A tryptophan on a β-strand is the landmark of this site on a DUF1579 domain-containing protein from Myxococcota, with two tyrosines on strands and several loops completing the surface. The binder is a nanobody. All structures and outcomes here come from computation, and none has been measured.

Target: MARLIDIASAPTTPFEPTNHHTRLVALAGLWEGQTTTWLDPNAPAEESRIEMRVESVLGGRFLRIQYASVIIGKPHAGEMLVAYEKDEQRYSLAWIDSFHTGSALMLSTGTRAPSVDGAISVLGSYAAGDQRWGWRTVIHPHPERLVIEAVNIAPDGTEYPALKTQLARV

Starting nanobody: EVQLVESGGGLVQPGGSLRLSCVGSGRFFGAISMGWYRQAPGQEPEFLARIIRPGFKDYADSVKGRFTISRDLAKSTVYLQMDYLKPEDTAVYYCNAGFFGEEEDAWGQGTQVTVSS

Residues are numbered sequentially along each chain, without an antibody numbering scheme. At the start, the binder's CDR2 lies against target W133, the landmark tryptophan. CDR1 reaches target K74, F99, Y126 and A128, while CDR3 meets Y126 and the stretch from T101 to M106. The framework touches target L39 and I72.

## Design 1: F29Y

The CDR1 swap F29Y is predicted to be helpful. The binder's phenylalanine rests against target K74 and F99, and tyrosine keeps both while also reaching I72. The extra hydroxyl may suit a spot that mixes hydrophobic groups with a charged lysine. This design becomes the running best.

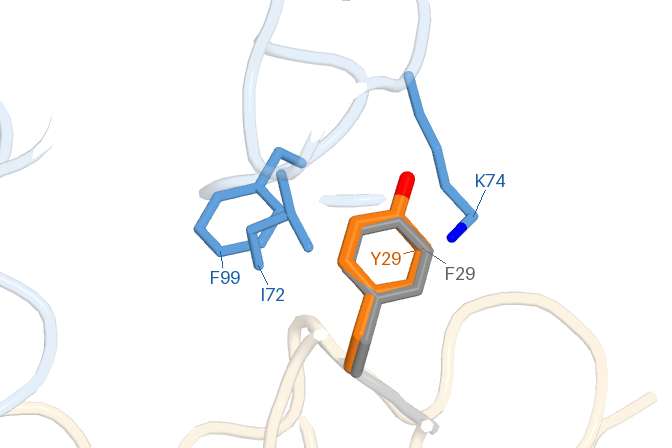
F29Y beside target I72, K74 and F99, with the old side chain in gray, the new one in orange and target residues in blue. Dashes in these pictures mark polar contacts in a single prediction; the text goes by what most predictions agree on, which may be fewer bonds.

## Design 2: F56V

With F56V in CDR2, predicted binding is improved. The binder's phenylalanine touches only target W133, whereas valine contacts Y160 as well. A compact, branched side chain plausibly fits against these aromatics more easily than another large ring. V56 joins Y29 in the running best.

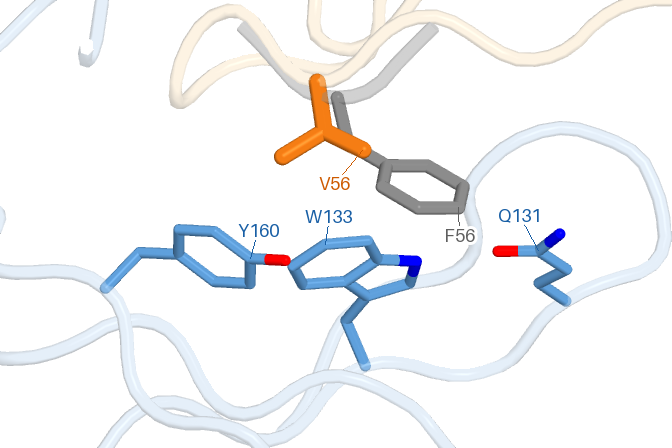
F56V with target Q131, W133 and Y160.

## Design 3: R27E

R27E, in CDR1, is predicted to be harmless but brings no gain. The arginine only grazes target G102, and the glutamate only grazes S98. Reversing the charge probably matters little because neither side chain has a firm partner. The running best keeps R27.

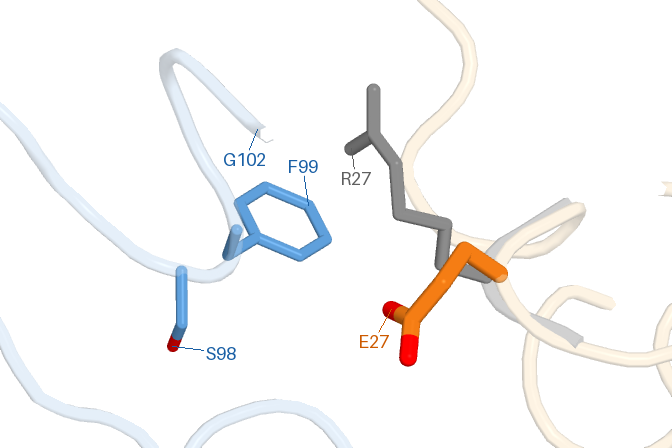
R27E near target S98, F99 and G102.

## Design 4: R53N/P54I

The CDR2 pair R53N/P54I is predicted to destabilize the complex severely. Binder R53 lies along target H100 and hydrogen-bonds to both its side chain and its backbone. The shorter asparagine loses all of this and merely brushes L39, Y126, W135 and N152.

Binder P54 nestles against target W133, N152 and Y160, of which isoleucine retains only Y160. Removing the proline may also loosen the loop. Either loss could explain the result, and both swaps are dropped.

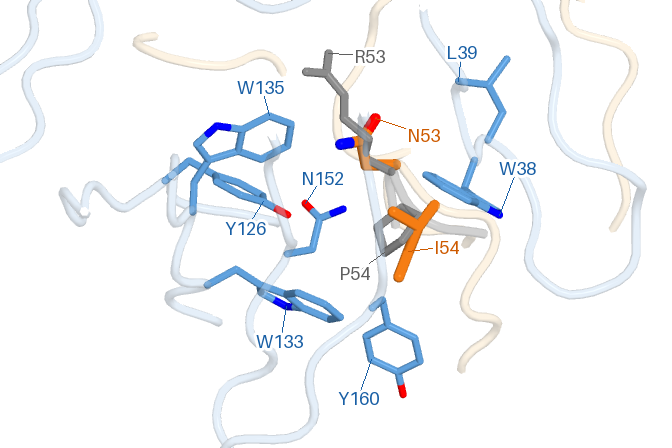
R53N/P54I among target L39, Y126, W133, W135, N152 and Y160.

## Design 5: G55P

G55P, also in CDR2, comes out far behind in the prediction. The glycine skims target L39, D40 and P41. Proline presses against D40 and P41, and binder R53 gains contact with target W135, so the contacts alone do not explain the decline. The loop may need a backbone shape that only glycine adopts easily, or there may be too little room for a side chain. G55 stays.

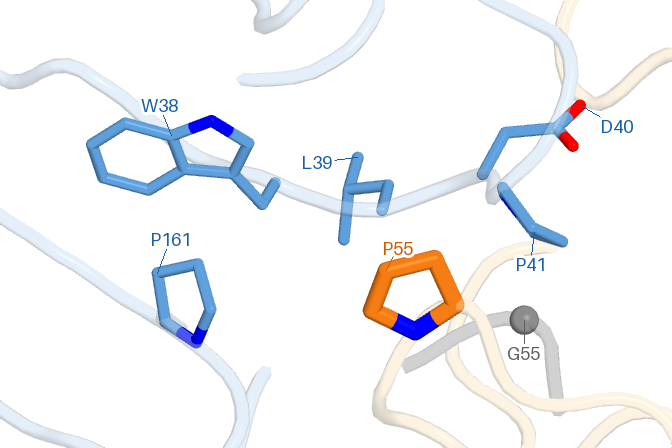
G55P facing target L39, D40 and P41.

## Design 6: Y29D/F100Y

Combining Y29D in CDR1 with F100Y in CDR3 leaves predicted binding essentially unchanged. Aspartate gives up the tyrosine's contact with target F99, keeps I72, and forms a salt bridge with K74 in place of the ring's contact.

Binder F100 sits among target T101, A104, L105, M106 and Y126, and tyrosine preserves all but L105. Both swaps may be tolerated, or a gain from one may offset a loss from the other. Neither is carried forward.

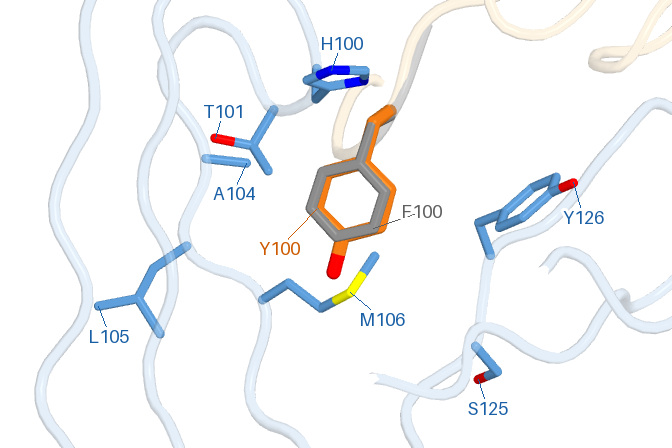
F100Y with target T101, A104, L105, M106 and Y126.

## Design 7: G55L/E102Y

G55L in CDR2 together with E102Y in CDR3 is predicted to be very harmful. Leucine turns the glycine's light touch into firmer contact with target D40 and P41. Tyrosine lies against target S103 and hydrogen-bonds to it, where glutamate hardly reached it.

Elsewhere, binder R53 gains a backbone hydrogen bond to target Y126, but binder I52 loses A128 and binder F100 loses L105, suggesting a shifted fit. The swaps cannot be separated, although the earlier proline result casts suspicion on replacing G55. The running best stands.

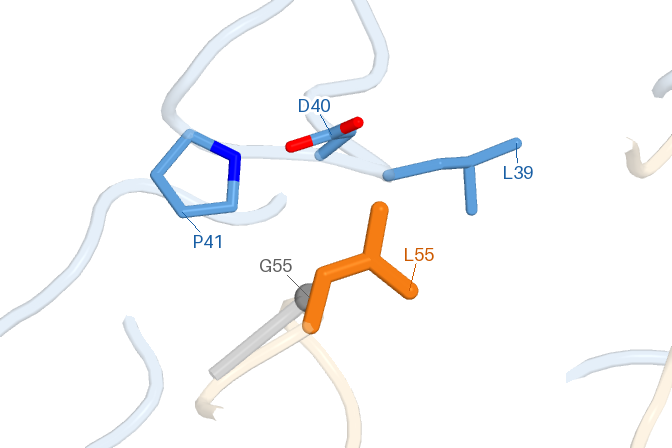
G55L next to target L39, D40 and P41.

## Design 8: Y29T

Y29T comes out level with the running best in the prediction. The binder's tyrosine contacts target I72, K74 and F99, while threonine only brushes I72 and F99. The contacts do not explain why this costs so little, and they weaken the idea that reaching I72 drove the gain from F29Y. Position 29 seems to accept polar side chains of quite different sizes. Y29 is retained.

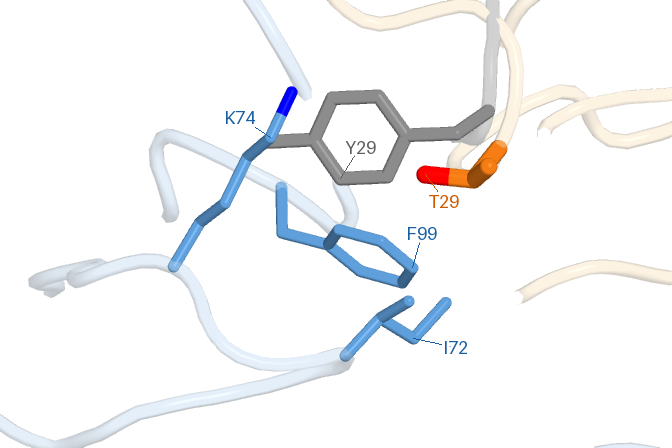
Y29T beside target I72, K74 and F99.

## Design 9: F100R

Predicted binding is sharply reduced by F100R in CDR3. Arginine keeps the phenylalanine's contacts with target T101, A104, M106 and Y126, loses L105, and hydrogen-bonds to the backbone of target H100. Binder G101 also gains a backbone hydrogen bond to target S103.

Tyrosine lost L105 too in a design that held level, so that loss is an unlikely full explanation. More probably, this largely hydrophobic patch prefers an aromatic ring, and the new bonds cannot repay the cost of burying a charge. F100 stays.

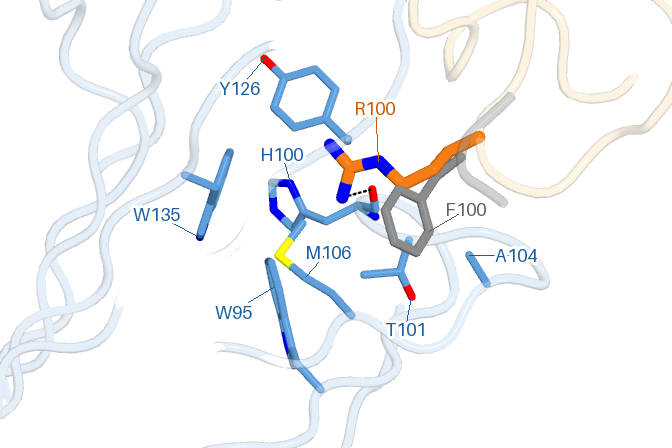
F100R among target H100, T101, A104, M106 and Y126.

## Design 10: R50V/F100I

R50V in CDR2, paired with F100I in CDR3, falls far behind in the prediction. Valine removes the arginine's salt bridge with target D130 and finds no lasting partner. Isoleucine holds target T101 and Y126 but lets go of A104, L105 and M106, while binder R53 adds a hydrogen bond to the backbone of target F99.

Hydrophobicity without the breadth of a ring may be insufficient at position 100, though the loss of R50 could also be responsible. Both swaps are discarded.

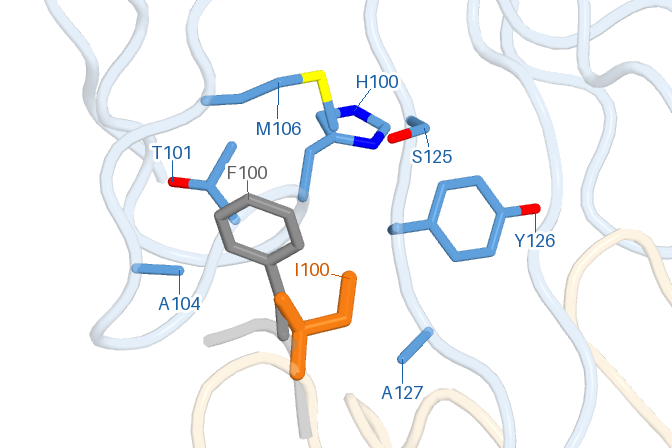
F100I with target T101, A104, M106 and Y126.

## Design 11: I52L/F100N

The combination of I52L in CDR2 and F100N in CDR3 is predicted to destabilize the complex. Leucine keeps the isoleucine's partners, target A128 and W133. Asparagine retains only T101 from the phenylalanine's patch and hydrogen-bonds to the backbone of target H100.

New hydrogen bonds also link binder R53 to the backbone of target F99, and the backbone of binder G101 to target S103. The lost hydrophobic contact at position 100 is the likelier cause, but leucine is not tested alone. Neither swap is kept.

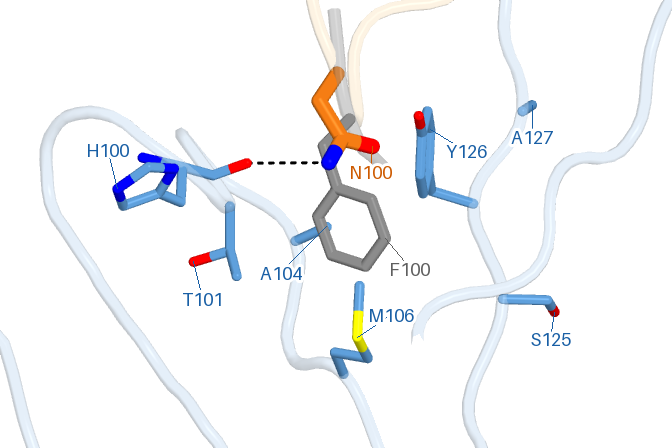
F100N near target H100, T101, A104, M106 and Y126.

## Design 12: Y29I/G101F

With Y29I in CDR1 and G101F in CDR3, predicted binding is greatly reduced. Isoleucine matches the tyrosine's contacts with target I72, K74 and F99. The new phenylalanine leans on target A104, which glycine scarcely touched, and neighboring binder F100 loses L105.

Since position 29 tolerates threonine, the more likely problem is that bulk at 101 disturbs CDR3, although the pair cannot establish this. The running best is unchanged.

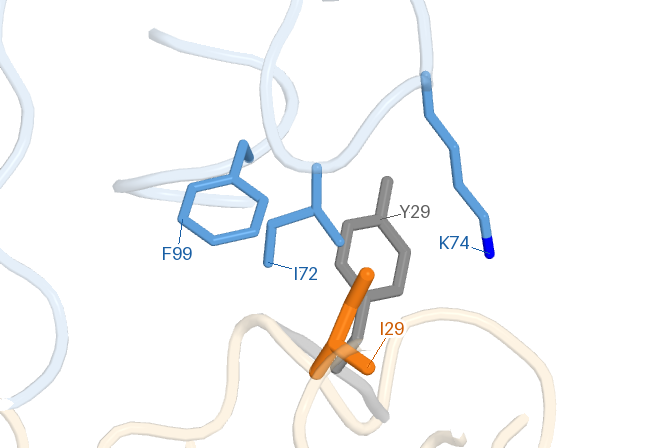
Y29I against target I72, K74 and F99.

## Design 13: G30S/G98Q

G30S in CDR1 with G98Q in CDR3 comes out ahead in the prediction. Serine settles against target F99, which glycine only grazed. Glutamine hydrogen-bonds to the backbone of target G129 from a position that had no steady contact. Meanwhile, binder R50 trades its salt bridge with target D130 for contact with G129.

Both swaps add a polar side chain where there was none and may also steady their loops, so neither can take sole credit. Both enter the running best.

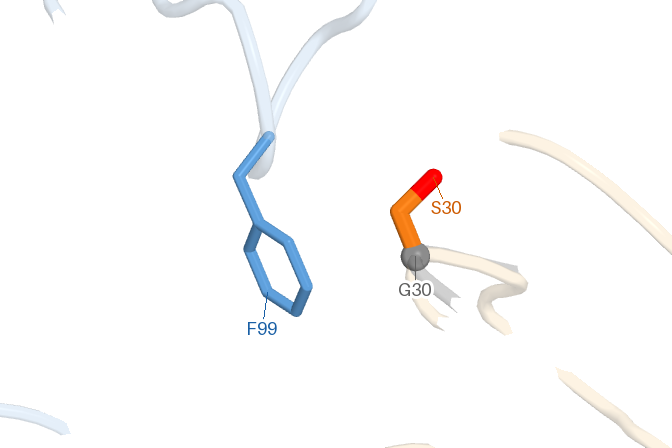
G30S beside target F99.

## Design 14: S30Y/R50N

S30Y in CDR1 plus R50N in CDR2 is predicted to be harmful. Tyrosine keeps the serine's contact with target F99 and extends to G102, while asparagine barely reaches G129, where arginine rested firmly. Arginine's length may matter even without its salt bridge, or the ring may be too bulky at position 30. S30 and R50 remain.

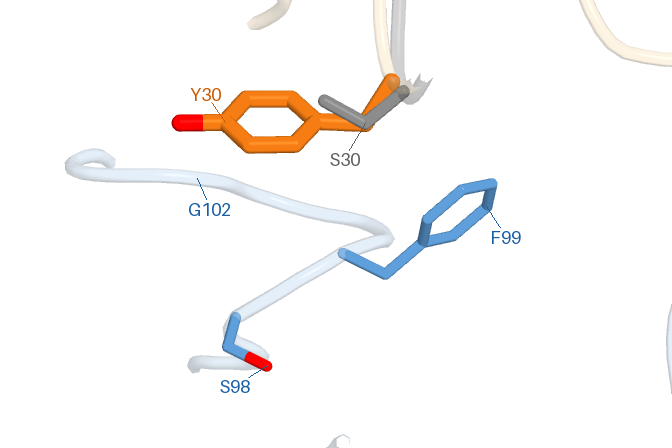
S30Y with target S98, F99 and G102.

## Design 15: I52T

Predicted binding is reduced by I52T in CDR2. Isoleucine spans target A128 and W133, but the smaller, more polar threonine contacts only W133. Binder R50 leaves target G129 and regains its salt bridge with D130, which evidently does not compensate. The result suggests that this spot needs a hydrophobic side chain large enough to fill it. I52 is kept.

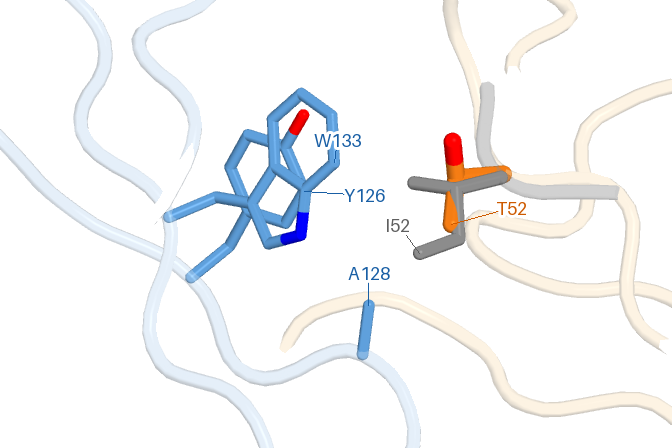
I52T among target Y126, A128 and W133.

## What the target wants

The best design overall is design 13, carrying F29Y/G30S/F56V/G98Q. It comes out far ahead of the start in the prediction, and its interface is modelled with confidence.

Final nanobody: EVQLVESGGGLVQPGGSLRLSCVGSGRFYSAISMGWYRQAPGQEPEFLARIIRPGVKDYADSVKGRFTISRDLAKSTVYLQMDYLKPEDTAVYYCNAQFFGEEEDAWGQGTQVTVSS

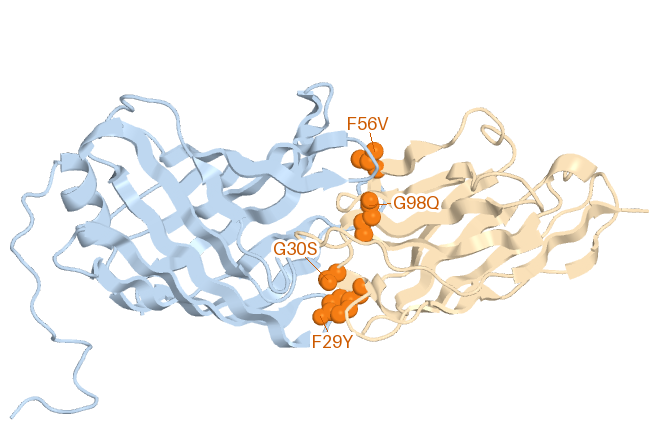
The whole final complex, with the target in pale blue, the binder in pale orange and side chains that differ from the start as orange spheres.

The predictions favor compact hydrophobic side chains around target W133: binder I52 reaching A128, and P54 and V56 reaching Y160. They also favor an aromatic ring at binder position 100, against target T101, A104, M106 and Y126. Binder R53 supplies hydrogen bonds to target H100, though its importance, like that of P54, is inferred from a paired swap. Binder I32 against target Y126 and A128, and framework R71 and L73 against L39, persist but are untested.

Around this core, the predictions support binder S30 at target F99 together with Q98 and R50 at target G129, while the salt bridge to D130 appears dispensable. Binder position 29 does better with tyrosine than phenylalanine yet accepts threonine, and position 27 tolerates charge reversal.

The predictions argue against replacing binder G55, making position 52 small and polar, removing the ring at 100 and, less certainly, shortening R50 or adding bulk at G101. In these models, extra hydrogen bonds do not make up for disturbing the hydrophobic core of the interface.